The target is PTS lactose transporter subunit IIB from a Thermoproteota archaeon, possibly a single domain of it.

Target sequence: MAEGNAYFELHLLFIIATKDMGDSEVSSKREVRILVACGTAIATATLVATKIEERFRKMNIPVSVARCKAFEVAGKVEVFKPDVIVANTPVSERDAKGIPIINGFPFITGIGEDEAVEQILKAIGLKQE

Starting binder sequence: SPFDISEKELERLAYEIFDIVEEQDLSKDTLRRILSDLERYAERFPNNEILLHVIVFVKRRIQ

The two are predicted to dock like this:
Amino acid sequence: MAEGNAYFELHLLFIIATKDMGDSEVSSKREVRILVACGTAIATATLVATKIEERFRKMNIPVSVARCKAFEVAGKVEVFKPDVIVANTPVSERDAKGIPIINGFPFITGIGEDEAVEQILKAIGLKQE
Amino acid sequence: SPFDISEKELERLAYEIFDIVEEQDLSKDTLRRILSDLERYAERFPNNEILLHVIVFVKRRIQ
Repeated sequence: MAEGNAYFELHLLFIIATKDMGDSEVSSKREVRILVACGTAIATATLVATKIEERFRKMNIPVSVARCKAFEVAGKVEVFKPDVIVANTPVSERDAKGIPIINGFPFITGIGEDEAVEQILKAIGLKQE
Repeated sequence: SPFDISEKELERLAYEIFDIVEEQDLSKDTLRRILSDLERYAERFPNNEILLHVIVFVKRRIQ
């Protein structure tokens, strides 16, 4: 029950609450969209994406993870419409267009990975405050 | 040199170092020099998470 700390027990109420707090909304497909942004280190973007997919699968939360380089972020935001950006490269607020940005390095080093997942869940409204 | 930099500029440098170290096959001697510079910066900004993660990444690459 309540996988991801808020997934089932609070799914409706927290979808409404995240709309109030950040205007994030889980789609009717119930799929979270995460954009991983990297500099030139594409291989680590793949590692980060894989770790996010694994963590979300274990929580039974459907996820779609896309990857892009830093210079592609603004265009990818427009096309992919991510709920959150996980970044291993600087991403400007202008390029992010109001989408929350989470530090991706914990997925690379393995230090603070649980906290990074928690930050992602909070940013998209699937974690109880 | 730009070693009188702000914490924000140091973060940008750390991101650049990460990209270079991850993408290129640098010698262990070069990696040790990079690490020495990073650790000097870490003394000035001991709670900077980007810098700390990049230091860990470089250390593992040396081993």

All structures and binding outcomes described here were predicted by computation, and none was measured.

## Candidate 1: Tyr15 to Lys

Tyr15, in the binder's first helix, rested against the target's Asn88, Thr89, Pro90 and Phe105. Changing it to Lys left a much weaker predicted binder, and the starting design was kept. The variant could not be placed reliably on the target. A flexible, charged chain was probably a poor replacement for a flat ring lying against proline and phenylalanine.

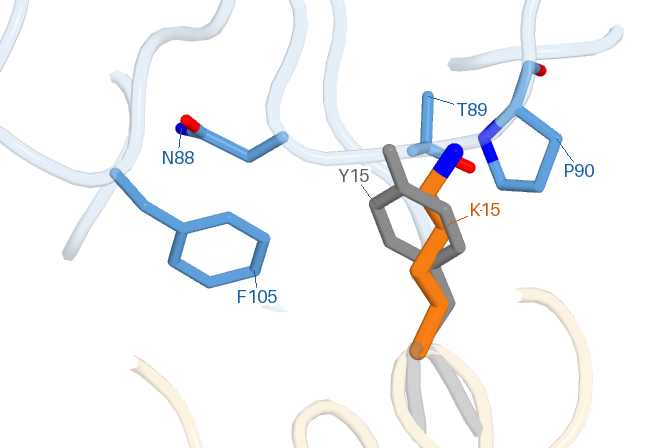
Tyr15 to Lys, overlaid on the earlier design's pose, with the old side chain in gray, the new one in orange and the target's Asn88, Thr89, Pro90 and Phe105 in blue. Only one of the repeated predictions is pictured each time, with dashes for its possible hydrogen bonds; a bond that most other predictions lack is treated as absent in the text.

## Candidate 2: Tyr15 to Leu

The same tyrosine became Leu, which is nonpolar but shorter and branched. Versus the best design so far, this candidate was predicted to bind far worse. Again no dependable pose emerged. Hydrophobicity alone seemed insufficient, suggesting that the site needed tyrosine's reach, flat face or hydroxyl.

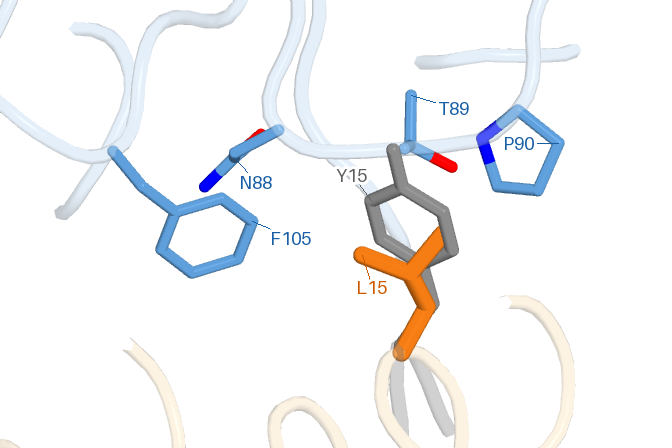
Tyr15 to Leu, beside the target's Asn88, Thr89, Pro90 and Phe105.

## Candidate 3: Asp19 to Ala

Asp19, one turn further along the binder's first helix, lay against Gly39 in a target loop. In the Ala variant, the modelled interaction with the target was weakened.

Ala19 only grazed the target's Thr40. The binder's Phe18 traded its contact with the target's Thr44 for one with Asn88, while the binder's Glu22 gained a hydrogen bond to Thr44. Either aspartate's bulk or its charge could have been missed.

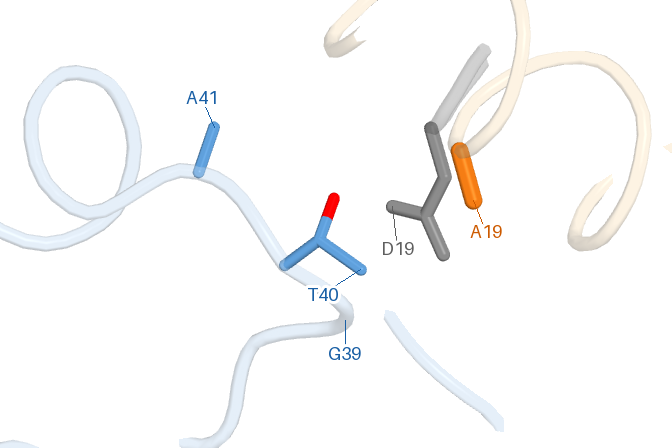
Asp19 to Ala, near the target's Gly39, Thr40 and Ala41.

## Candidate 4: Ile50 to Asn

Ile50, in the binder's third helix, sat against the target's Phe105. With Asn there, the variant was expected to bind less strongly than the best design so far.

Asn50 still touched Phe105 and added a hydrogen bond to Asn103, on a target strand. A polar group must shed water to enter an interface, and the new bond probably did not repay that cost and the loss of nonpolar surface.

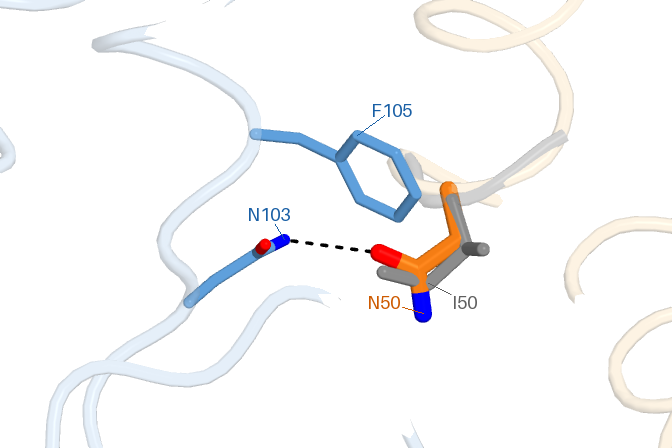
Ile50 to Asn, with the target's Asn103 and Phe105.

## Candidate 5: Glu22 to Asp

Glu22, in the binder's first helix, leaned on the target's Ala41 and Thr44. Shortening it to Asp left an about equally good binder in the prediction, and the substitution was not carried forward. Asp22 gave up that packing but hydrogen-bonded to Thr44. It kept the negative charge, and one interaction may have offset the other.

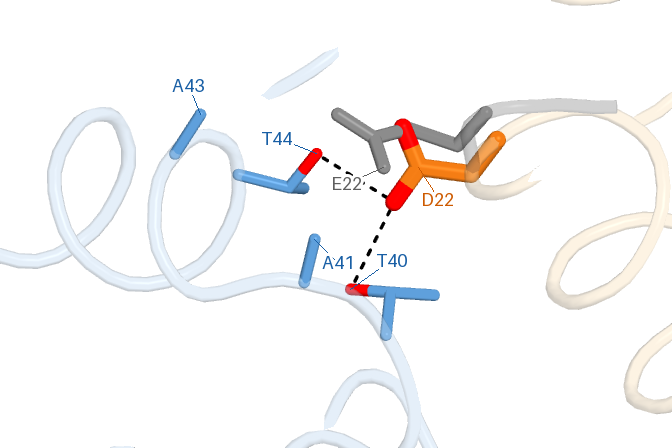
Glu22 to Asp, beside the target's Thr40, Ala41, Ala43 and Thr44.

## Candidate 6: Asp19 to Tyr

The binder's Asp19, which touched the target's Gly39, was exchanged for the much larger Tyr. Versus the best design so far, predicted binding was worse.

Tyr19 kept the Gly39 contact and formed a hydrogen bond to the target's Thr89, and the binder's Glu22 again bonded to Thr44. These added contacts did not explain the decline. Like Ala, however, Tyr lacked a negative charge.

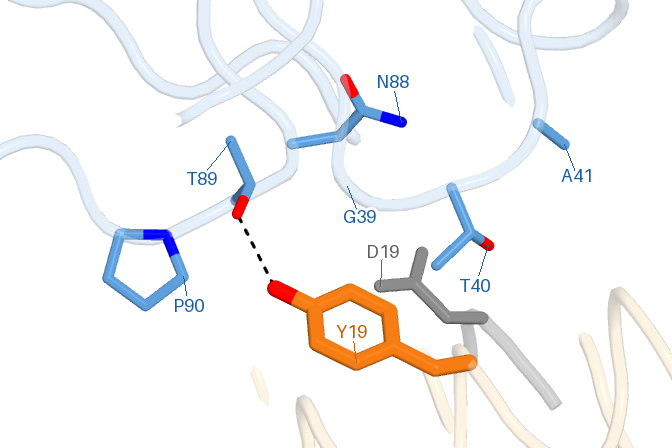
Asp19 to Tyr, with the target's Gly39 to Ala41 and Asn88 to Pro90.

## Candidate 7: His53 to Phe

His53, in the binder's third helix, nestled against the target's Phe105, Pro106, Thr109 and Ile111 and hydrogen-bonded to Thr109. In the Phe variant, the computed interaction was greatly weakened, and no convincing complex was obtained. Phe offered a ring, but a larger one without nitrogens, so it may have crowded the site while leaving Thr109 without its partner.

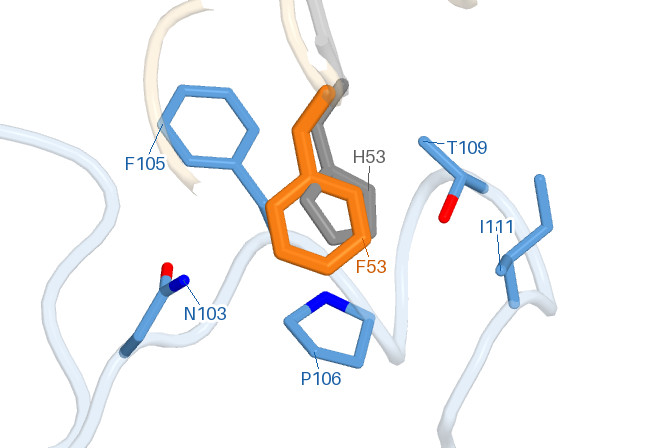
His53 to Phe, among the target's Asn103, Phe105, Pro106, Thr109 and Ile111.

## Candidate 8: Phe18 to Arg

Phe18, in the binder's first helix, contacted the target's Ala41, Thr44, Phe105 and Ile108. With Arg in its place, the variant was predicted to bind far less strongly than the best design so far. Its position on the target was uncertain. This largely nonpolar patch probably offered little to compensate for burying a positive charge.

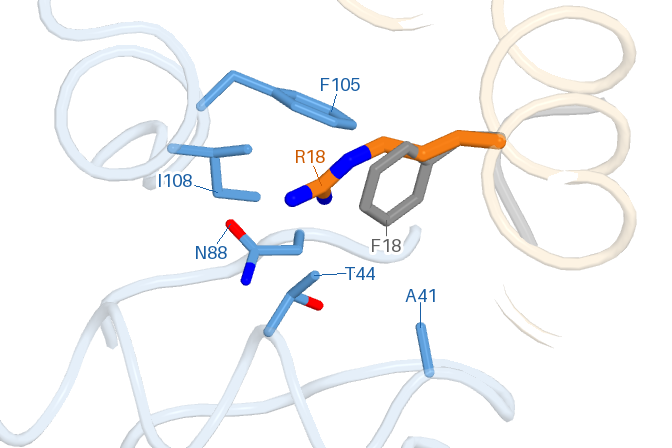
Phe18 to Arg, overlaid on the earlier design's pose, with the target's Ala41, Thr44, Asn88, Phe105 and Ile108.

## Candidate 9: Asp19 to Asn

The binder's Asp19, next to the target's Gly39, became Asn, which has nearly the same shape but no charge. This left a weaker predicted binder.

Asn19 only brushed Gly39 and Thr40, although the bond from the binder's Glu22 to the target's Thr44 reappeared. With size almost unchanged, this comparison pointed to the carboxylate itself as the useful feature.

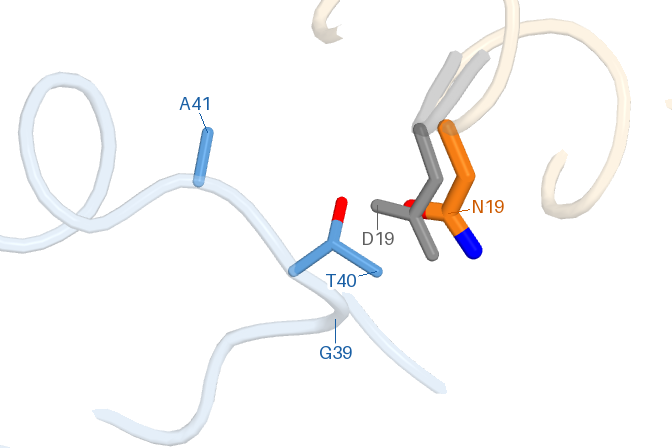
Asp19 to Asn, near the target's Gly39, Thr40 and Ala41.

## Candidate 10: Leu52 to Lys

Leu52, in the binder's third helix, had no lasting contact with the target. Versus the best design so far, the Lys variant was predicted to bind about equally well, and it was not retained. Lys52 also stayed clear of the target, which probably explained why a charge was tolerated right beside the binder's sensitive His53.

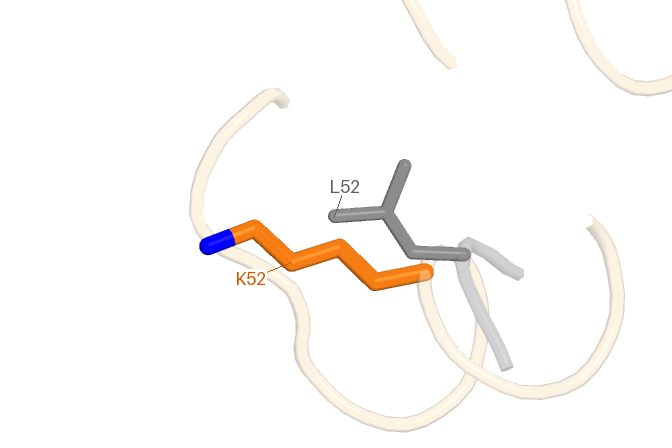
Leu52 to Lys, with no target residue close enough to be drawn.

## Candidate 11: Phe57 to Tyr

Phe57, in the binder's third helix, lay against the target's Ile108. In the Tyr variant, the modelled interaction was essentially preserved, and the best design so far stayed unchanged.

Tyr57 kept the Ile108 contact, and the binder's Glu22 bonded to the target's Thr44. The shared ring probably did the work, with the added hydroxyl making little difference.

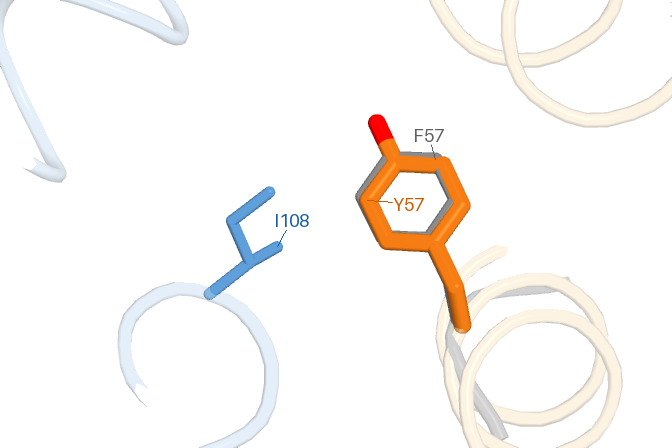
Phe57 to Tyr, beside the target's Ile108.

## Candidate 12: Phe18 to Trp

The binder's Phe18, bridging the target's Ala41 and Thr44 on one side and Phe105 and Ile108 on the other, was enlarged to Trp. This variant was expected to bind far less strongly than the best design so far. No trustworthy pose was found. Trp was still aromatic, so its double ring may simply have been too large.

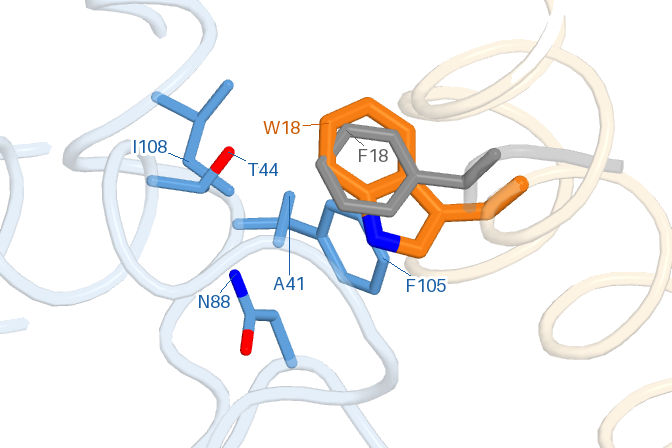
Phe18 to Trp, among the target's Ala41, Thr44, Asn88, Phe105 and Ile108.

## Candidate 13: Phe18 to Met

Met, nonpolar and flexible, replaced the binder's Phe18 at the same patch. The substitution left a much weaker binder in the prediction, with no well-defined placement on the target. The results for Arg, Trp and Met together suggested that the site required the particular size and rigid, flat shape of a phenyl ring.

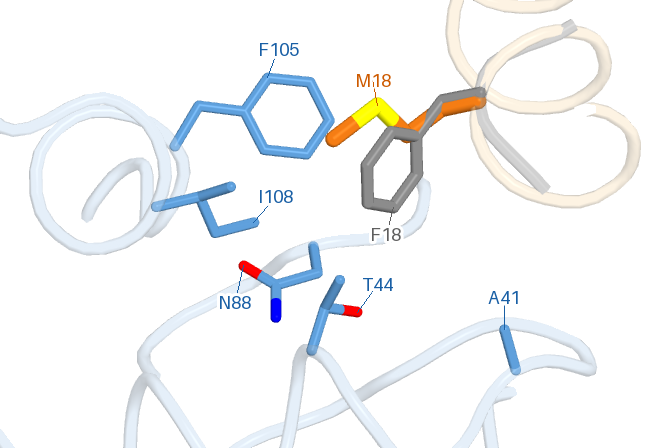
Phe18 to Met, among the target's Ala41, Thr44, Asn88, Phe105 and Ile108.

## Candidate 14: Asp19 to Ser

The binder's Asp19, against the target's Gly39, was changed to the small, polar Ser. Versus the best design so far, this candidate was computed to bind worse.

Ser19 scarcely reached the target's Thr40. At the target's Thr44, the binder's Phe18 lost contact and its Glu22 gained a hydrogen bond. Ala, Tyr, Asn and Ser differed widely, but all removed the negative charge. That charge may have suited the backbone amides of the target's loop, although no such hydrogen bond was seen.

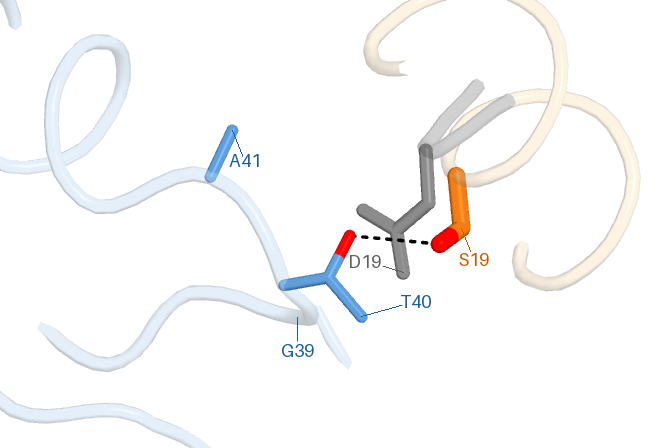
Asp19 to Ser, near the target's Gly39, Thr40 and Ala41.

## Candidate 15: His53 to Thr

The binder's His53, which bonded to the target's Thr109 and touched Phe105, Pro106 and Ile111, became Thr. In this variant, the predicted interaction was severely weakened, and its binding geometry remained unresolved. Thr could form hydrogen bonds but was probably too short to fill the site. Phe had supplied a ring and Thr a polar group, whereas the position seemed to need both.

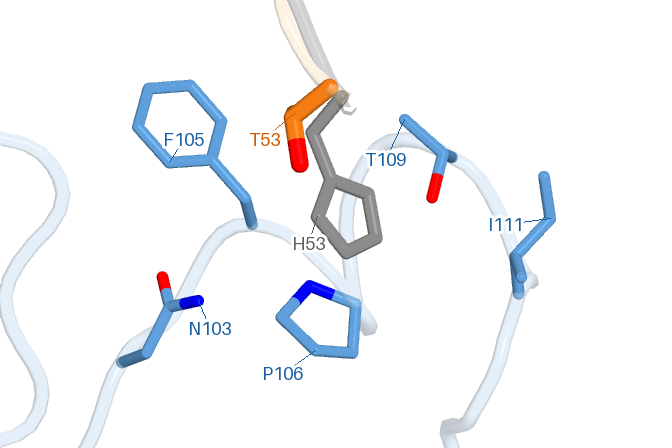
His53 to Thr, overlaid on the earlier design's pose, with the target's Asn103, Phe105, Pro106, Thr109 and Ile111.

## Candidate 16: Glu16 to Ala

Glu16, in the binder's first helix, made no persistent contact with the target. With Ala there, the variant was predicted to bind more strongly, and it became the best design so far.

Ala16 did not engage the target either. The binder's Glu22 bonded to the target's Thr44, but weaker candidates had shown that bond too, so the contacts did not explain the gain. Alanine favors helices and may have steadied the one carrying Tyr15 and Phe18, perhaps also easing repulsion among its acidic residues.

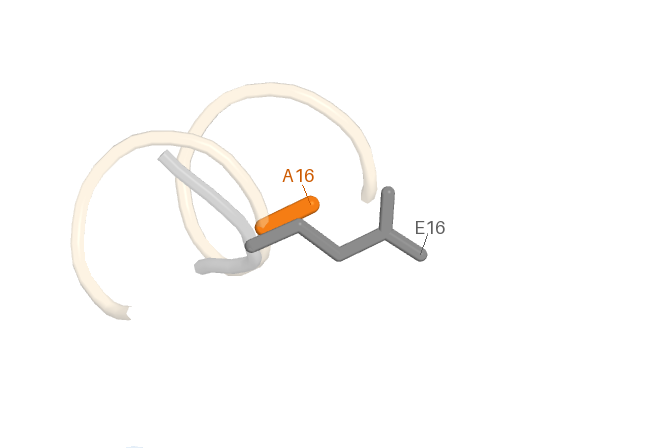
Glu16 to Ala, with no target residue near enough to be shown.

## Candidate 17: Tyr41 to Trp

Tyr41, in the binder's second helix, had no regular contact with the target. Changing it to Trp in the design carrying Ala16 left a stronger predicted binder, and this substitution was kept too.

Trp41 likewise stayed off the target, so direct contacts offered no explanation. The larger ring may have improved packing between the binder's own helices.

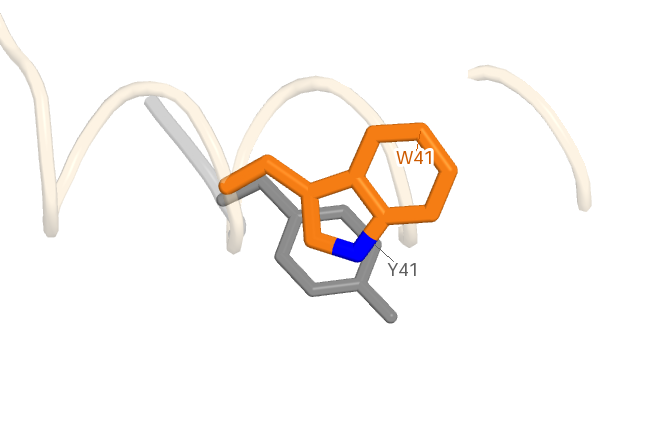
Tyr41 to Trp, with no target residue within drawing range.

## The resulting design

The best design overall combined Glu16 to Ala with Tyr41 to Trp, and it was predicted to bind far better than the starting design.

Final binder sequence: SPFDISEKELERLAYAIFDIVEEQDLSKDTLRRILSDLERWAERFPNNEILLHVIVFVKRRIQ

Its interface was modelled with confidence and closely resembled the original. The binder's Arg12 now rested on the target's Pro90, while its Asp19 no longer made a steady contact. The binder's Glu22 packed against the target's Ala41 and Thr44 without the hydrogen bond seen in several candidates.

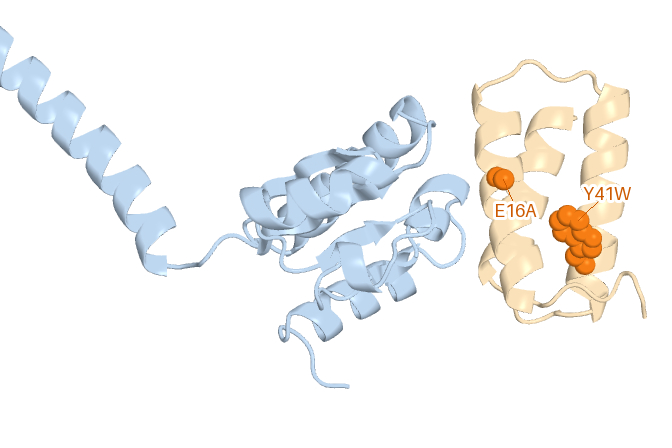
The whole final complex, with the target in pale blue, the binder in pale orange and the substituted side chains, Ala16 and Trp41, as orange spheres.

## What this target wants from a binder

The predictions favored a close fit around the target's Phe105, led by three binder rings. Tyr15 reached across to the target's Asn88 to Pro90 loop, Phe18 filled the patch from Ala41 and Thr44 to Ile108, and His53 combined packing with a hydrogen bond to Thr109. Every replacement tried at these positions caused a large predicted loss, even when it was aromatic or hydrophobic.

Around them, the models favored a nonpolar side chain at binder position 50 and Asp at 19. They accepted Glu or Asp at 22 and Phe or Tyr at 57. Other binder contacts persisted but were never tested: Val54 on the target's Phe105, Val56 on Thr109 and Ile111, and hydrogen bonds from Glu23 to Thr40 and from Arg60 to the Thr109 backbone.

The predicted gains came from Ala16 and Trp41, away from direct contact, possibly by supporting the binder's fold. The predictions therefore favored refining such supporting positions, and argued against reshaping the central rings, neutralizing Asp19 or trading nonpolar packing on the target's Phe105 for an extra hydrogen bond.